# Shaping a minibinder against a DUF2200 domain-containing protein

A lone cysteine sits in a loop at one side of this binding site on the target, a DUF2200 domain-containing protein. Beside it, helices present a mix of nonpolar, aromatic and charged side chains.

Target sequence: MNKATNHNERIRTMTFASVYPHYVAKIEKKGRTKAELHQVITWLTGYDEADILRHIRENSTFETFFAEATLNPNASLITGVICGYRVEEIEDPLTQQVRYLDKLVDELAKGRKMEKILRAS

Starting binder, 70 residues: GPMTAEEAKEKLLELAKKDREGRREANEELWEFLDENASPEEFVKYSYMLIWAMSELDELEEEEEEAEEQ

The binder's second and third helices both meet that cysteine, target Cys83, while the backbone around their connecting loop hydrogen-bonds to target Arg10. All structures and outcomes here are computed rather than measured, so real binding may differ. Every change is made in the binder, starting from the best design so far, called the incumbent.

## Variant 1

Tryptophan 31 to leucine alters a helix 2 residue lying against target His7 and Cys83. Aspartate 58 to arginine alters a helix 3 residue that grazes target Val81. On evaluation, this binder is predicted to bind about as strongly as the incumbent, which stays.

Leu31 keeps target Cys83 but loses His7, while Arg58 settles against target Val81. The effects may be small or may cancel.

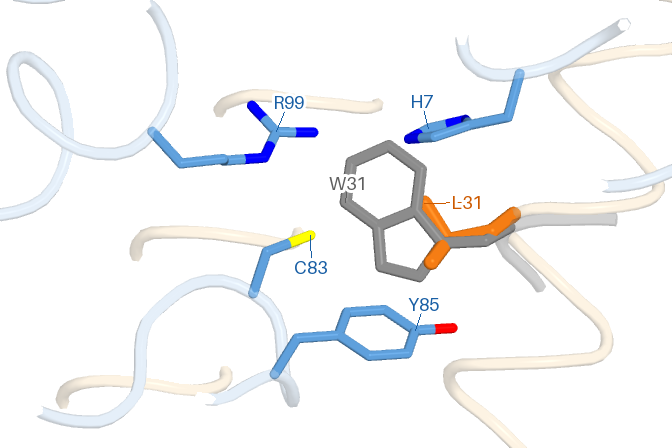
Tryptophan 31 to leucine near target His7 and Cys83, with the old side chain gray, the new one orange and target residues blue. These views use one predicted model apiece and draw its polar contacts as dashes; the text goes by what most predictions agree on, which may be fewer bonds.

## Variant 2

Leucine 57 to alanine and glutamate 59 to lysine both fall in helix 3. Leu57 has no lasting target contact, and Glu59 rests against target Lys110. Compared with the incumbent, this binder shows essentially no change in predicted affinity, and neither change is kept.

Lys59 leaves target Lys110 and sits near the like-charged target Lys30, suggesting that the original contact is dispensable.

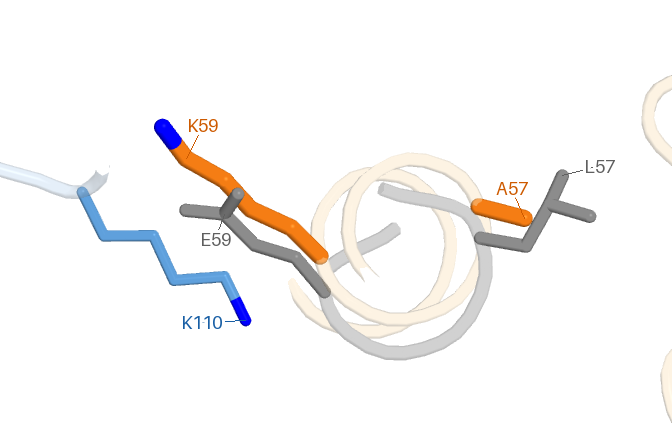
Glutamate 59 to lysine and leucine 57 to alanine, with target Lys110.

## Variant 3

Glutamate 56 to arginine joins aspartate 58 to arginine in helix 3. Glu56 forms salt bridges with target Lys26 and Lys30, while Asp58 only brushes target Val81. The prediction flags this pair as probably tighter, and it becomes the incumbent.

Arg56 has no stable target partner, and Arg58 leans on target Val81 despite the nearby positive charge of target Arg86. The longer side chain may help packing, but the contacts do not readily explain a gain that comes with lost salt bridges.

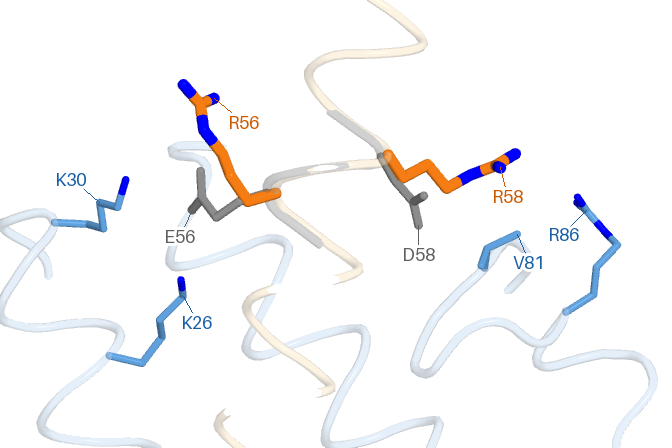
Aspartate 58 to arginine and glutamate 56 to arginine, with target Lys26, Lys30, Val81 and Arg86.

## Variant 4

Alanine 38 to leucine alters the loop whose backbone bonds to target Arg10. Arginine 58 to isoleucine replaces the side chain beside target Val81 and Arg86. Together they are expected to make a looser binder than the incumbent and are dropped.

The backbone bond and the contact with target Val81 both survive, so the contacts leave the loss unexplained.

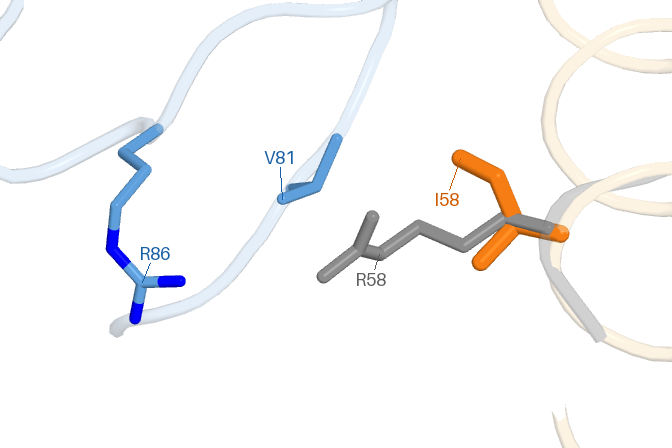
Arginine 58 to isoleucine beside target Val81 and Arg86.

## Variant 5

Alanine 8 to methionine alters a helix 1 position without steady target contact. Serine 55 to glutamine alters a helix 3 residue that hydrogen-bonds to target Asp106 and Lys110. The modelled complex holds together more tightly than the incumbent's, so both changes are carried forward.

Gln55 gives up target Lys110 but keeps the Asp106 bond, lies against Ile82 and hydrogen-bonds to the backbone of Val81 and Cys83. Binder Met54 also gains contact with target Cys83. Glutamine's reach plausibly lets it bridge the target's loop and helix, although binder Met8 may contribute too.

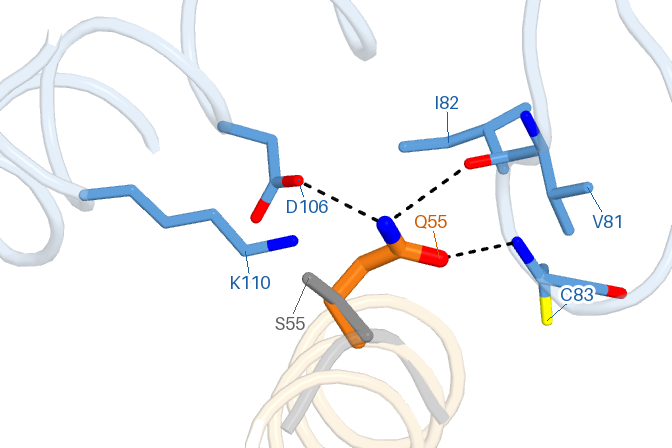
Serine 55 to glutamine among target Val81, Ile82, Cys83, Asp106 and Lys110.

## Variant 6

Leucine 50 to alanine shortens a helix 3 residue touching target Cys83. Glutamine 55 to tryptophan replaces the bridge between the target's loop and Asp106. When evaluated, this binder is predicted to bind far more weakly than the incumbent.

Ala50 no longer reaches the target. Trp55 touches target Ile82, Asp102, Lys103 and Asp106 and still bonds to Val81, but the hydrogen bonds to Cys83 and Asp106 disappear. Added bulk apparently cannot make up for what the pair removes.

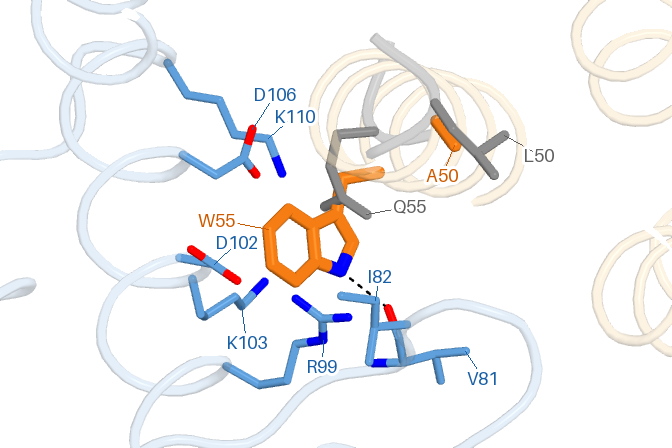
Glutamine 55 to tryptophan and leucine 50 to alanine, with target Val81, Ile82, Asp102, Lys103 and Asp106.

## Variant 7

Aspartate 35 to alanine alters a helix 2 residue that hydrogen-bonds to target His7 and lies against Arg10. Isoleucine 51 to phenylalanine enlarges a helix 3 contact with target Cys83. Relative to the incumbent, this binder shows a large loss of predicted affinity.

Ala35 makes only backbone bonds, to target Asn6 and Arg10. Phe51 touches target Ile82, Cys83 and Asp102, while binder Met54 loses its Cys83 contact. The missing histidine bond, crowding at the loop, or both could be responsible.

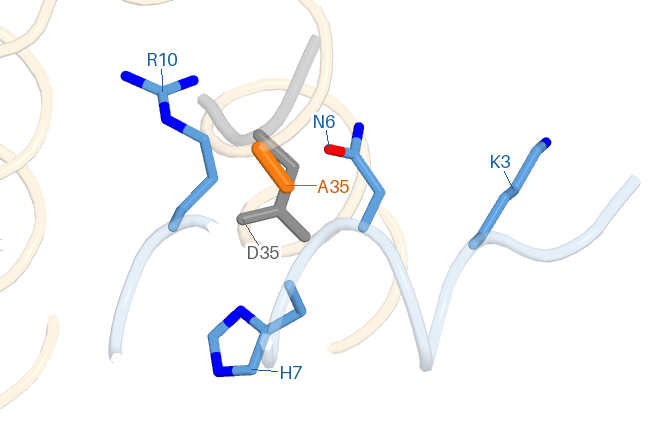
Aspartate 35 to alanine near target Asn6, His7 and Arg10.

## Variant 8

Asparagine 27 to phenylalanine comes with tyrosine 48 to valine. Asn27, in helix 2, bonds to the backbone of target Cys83. Tyr48, in helix 3, nestles against target Val19 and His22 and hydrogen-bonds to Tyr23 and Asp102. The prediction marks this pair as probably much looser than the incumbent.

Phe27 makes no lasting contact, Val48 reaches only target His22, and binder Gln55 loses its bond to target Cys83. A new salt bridge from binder Glu59 to target Lys110 seems insufficient compensation.

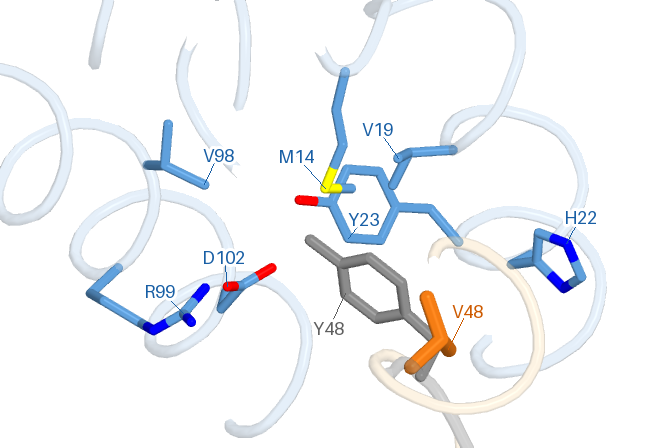
Tyrosine 48 to valine among target Val19, His22, Tyr23 and Asp102.

## Variant 9

Valine 44 to arginine alters a helix 3 residue seated on target Met14, Ser18 and Val19. Tyrosine 48 to isoleucine replaces the partner of target Tyr23 and Asp102. These changes are expected to make the binder far looser than the incumbent.

Arg44 loses target Val19. Ile48 touches target Val19 and His22 but lacks tyrosine's reach and hydroxyl. Nonpolar contact alone may be inadequate at position 48, though the bulky arginine could share the blame.

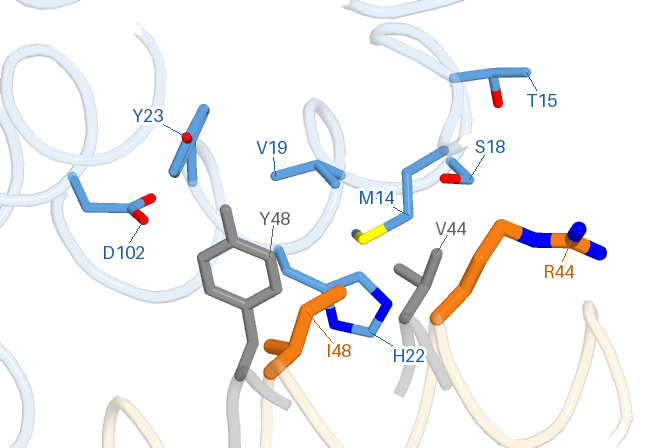
Tyrosine 48 to isoleucine and valine 44 to arginine, with target Met14, Ser18, Val19, His22, Tyr23 and Asp102.

## Variant 10

Glutamate 28 to aspartate shortens a helix 2 residue that skims target Tyr85. Arginine 58 to tyrosine replaces the residue next to target Val81 and Arg86. The modelled complex is about as tight as the incumbent's, so the incumbent stays.

Asp28 hydrogen-bonds to target Tyr85, Tyr58 keeps target Val81, and binder Arg24 bonds to the backbone of target Gly84. Such bonds may add little because they replace bonds to water.

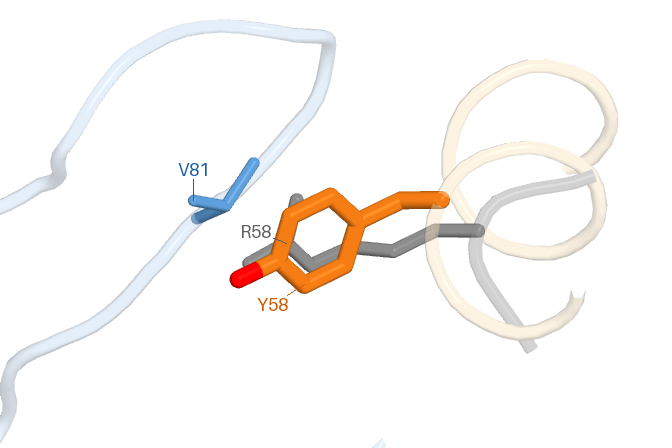
Arginine 58 to tyrosine beside target Val81.

## Variant 11

Alanine 38 to glutamate puts an acid in the loop that bonds to target Arg10. Glutamine 55 to tryptophan again replaces the link to target Val81, Cys83 and Asp106. Evaluation predicts that this binder binds much more weakly than the incumbent.

It cannot be placed reliably on the target, so its contacts are unknown. Both variants containing Trp55 fare poorly, which casts suspicion on that residue without isolating it.

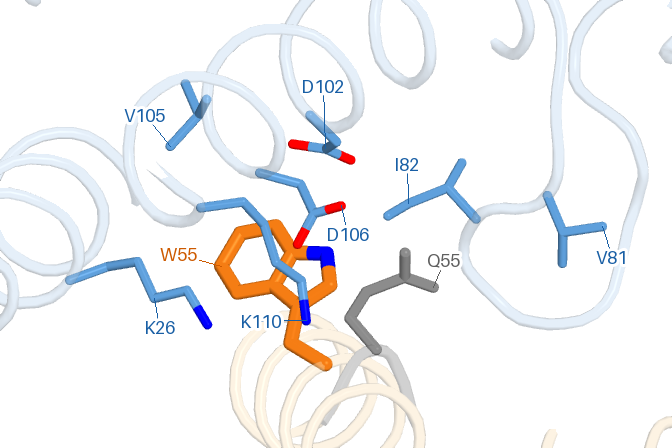
Glutamine 55 to tryptophan with target Val81, Ile82, Asp102 and Asp106.

## Variant 12

Tryptophan 31 to tyrosine changes the ring lying on target His7 and Cys83. Lysine 45 to asparagine shortens a helix 3 residue touching target His22. Against the incumbent, this binder shows a steep drop in computed affinity.

Asn45 keeps its contact. Tyr31 leaves target Cys83, touches His7 and Arg10, and bonds to Arg99. Binder Leu34 and Asp35 lose their respective bonds to target Arg10 and His7, and binder Phe43 loses target Ile11. Since leucine was tolerated at position 31, this wider disturbance is a likelier cause than smaller size.

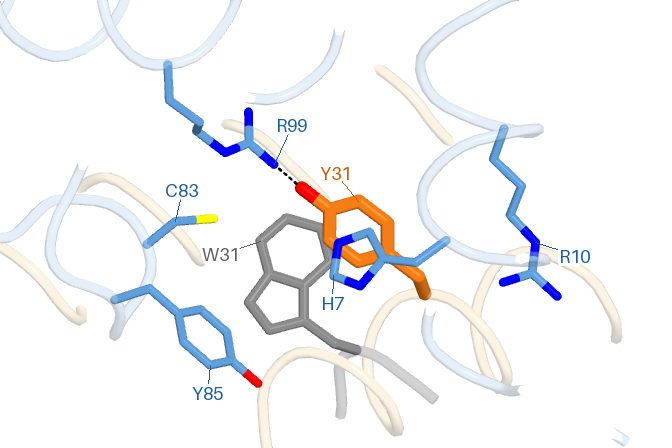
Tryptophan 31 to tyrosine among target His7, Arg10, Cys83 and Arg99.

## Variant 13

Phenylalanine 43 to histidine alters the helix 3 ring covering target Arg10, Ile11 and Met14. Leucine 50 to glutamate alters a neighbour of target Cys83. This pair is flagged in the prediction as probably far looser than the incumbent.

No trustworthy bound arrangement emerges. Both changes put polar groups where nonpolar side chains made contact, and stripping water from them is presumably costly.

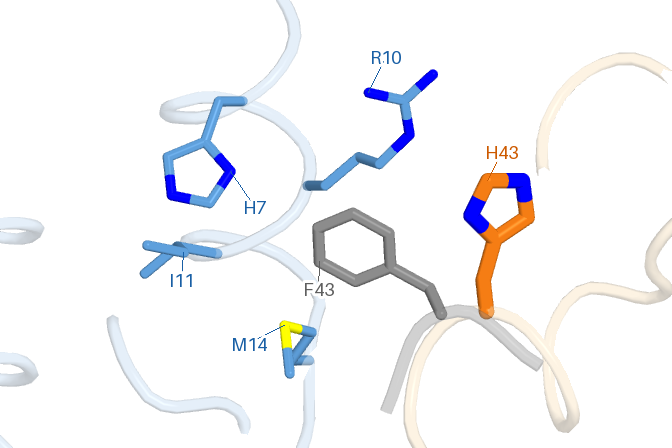
Phenylalanine 43 to histidine with target His7, Arg10, Ile11 and Met14.

## Variant 14

Lysine 45 to glutamine and leucine 50 to proline replace residues touching target His22 and Cys83, respectively. By the prediction, they likely make a much looser binder than the incumbent.

The binder's position is too uncertain to read contacts from. Proline lacks the backbone hydrogen that a helix needs, so distortion of helix 3 is a reasonable guess, though neither change is tested alone.

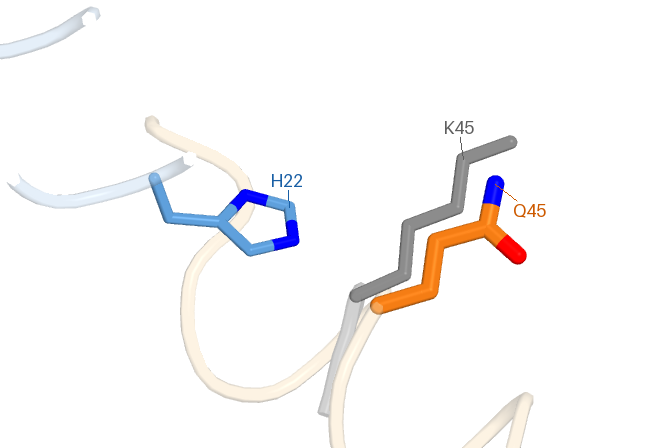
Lysine 45 to glutamine with target His22.

## Variant 15

Glutamate 25 to lysine reverses a helix 2 charge with no regular target partner. Valine 44 to threonine alters the residue on target Met14, Ser18 and Val19. The complex is computed to be about as tight as the incumbent's, and neither change is adopted.

Thr44 retains those contacts and adds a hydrogen bond to target Ser18, while binder Phe43 loses target Ile11. Threonine's valine-like shape probably explains the tolerance.

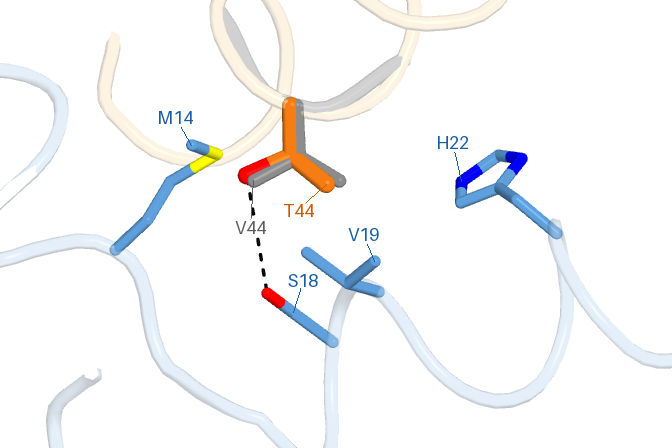
Valine 44 to threonine near target Met14, Ser18 and Val19.

## Variant 16

Serine 39 to glutamate alters a loop residue whose backbone bonds to target Arg10. Tyrosine 48 to aspartate replaces the ring among target Val19, His22, Tyr23 and Asp102. Once evaluated, this binder is expected to bind far more weakly than the incumbent.

The model finds no dependable placement. Aspartate would leave the ring's space unfilled and bring negative charge toward target Asp102, a plausible penalty alongside any effect of the loop change.

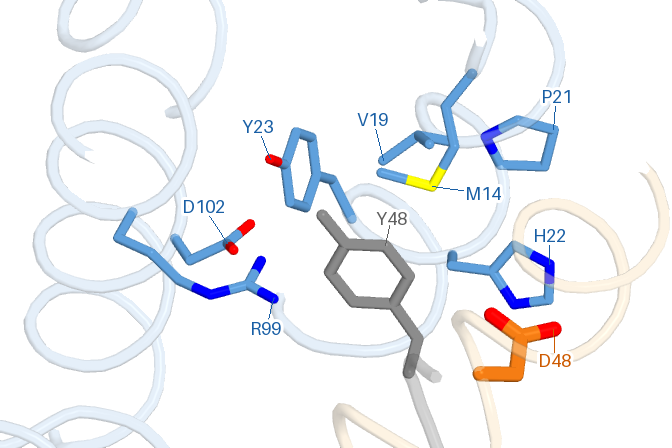
Tyrosine 48 to aspartate, laid onto the earlier design's pose, with target Val19, His22, Tyr23 and Asp102.

## Variant 17

Proline 40 to aspartate alters the start of helix 3, in glancing contact with target Arg10. Lysine 45 to aspartate reverses the charge beside target His22. Compared with the incumbent, this binder shows a large predicted loss of affinity.

Asp40 gains a salt bridge to target Arg10, and Asp45 a hydrogen bond to target His22. However, binder Leu34 loses its bond to that arginine, binder Asp35 loses its packing there, and binder Gln55 releases target Cys83. The new interactions may come at the expense of the overall fit.

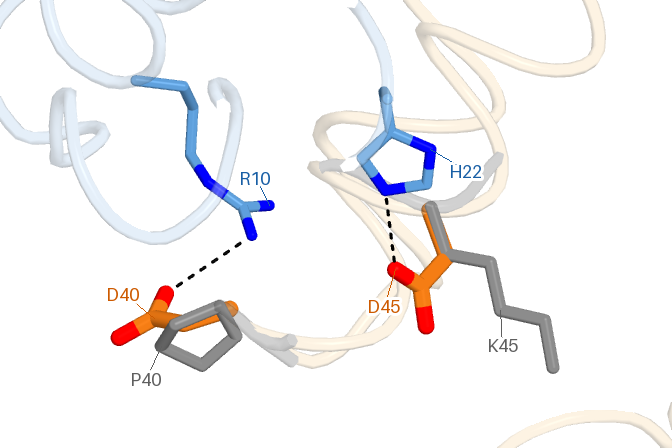
Lysine 45 to aspartate and proline 40 to aspartate, with target Arg10 and His22.

## Variant 18

Tryptophan 52 to aspartate replaces a helix 3 ring spanning target Tyr23, Lys26, Val105 and Asp106. Glutamate 59 to tyrosine alters the residue on target Lys110. The prediction flags this pair as probably indistinguishable from the incumbent, which remains.

Asp52 forms a salt bridge with target Lys26, while Tyr59 bonds to target Asp106 and still touches Lys110. These may offset the lost ring, or the ring may matter less than its size suggests.

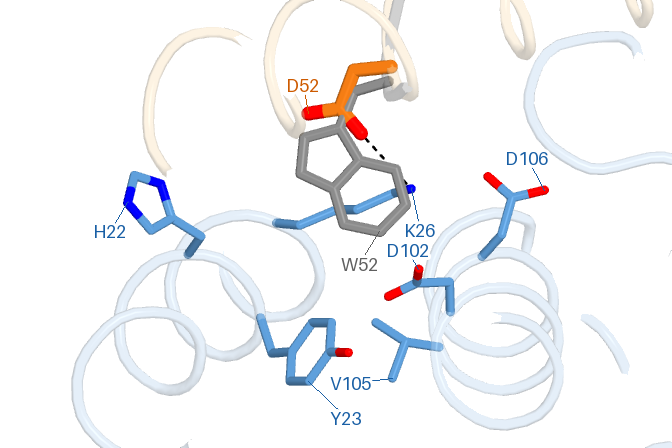
Tryptophan 52 to aspartate near target Tyr23, Lys26, Val105 and Asp106.

## The best design and what the target favors

The best design is variant 5: GPMTAEEMKEKLLELAKKDREGRREANEELWEFLDENASPEEFVKYSYMLIWAMQRLRELEEEEEEAEEQ

It carries alanine 8 to methionine, serine 55 to glutamine, glutamate 56 to arginine and aspartate 58 to arginine. Its interface is modelled with confidence, and it is predicted to bind far better than the starting design.

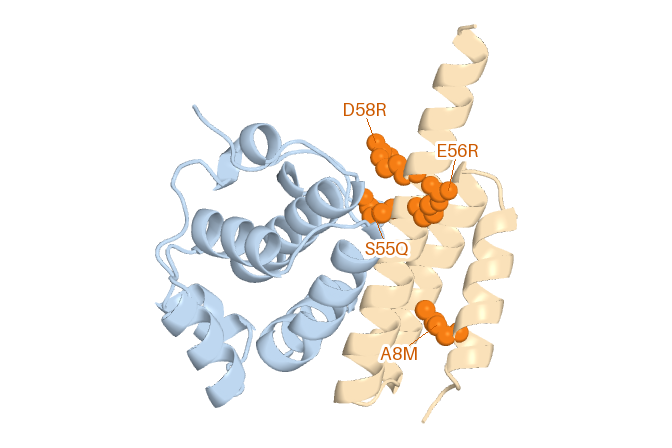
The whole final complex, with the target pale blue, the binder pale orange and side chains that differ from the start as orange spheres.

Because the changes come in pairs, preferences at single positions are inferences. Around the target's Cys83 loop, the predictions favor binder amides that bond to the backbone, Gln55 and Asn27, supported by nonpolar Leu50, Ile51 and Met54, with tryptophan or leucine at 31. Against the target's helices, they favor binder Tyr48 for both packing and hydrogen bonding, nonpolar Phe43, and a small branched valine or threonine at 44. They also favor keeping binder Asp35 against target His7, and the nearby binder backbone bonded to target Arg10.

Binder positions 52 and 59 appear more forgiving, and 58 accepts arginine or tyrosine against target Val81. The predictions argue against tryptophan at 55, smaller residues at 48, and alanine, glutamate or proline at 50. Replacing binder Lys45 or altering the connecting loop also warrants caution, as does any new hydrogen bond or salt bridge that displaces the established contacts.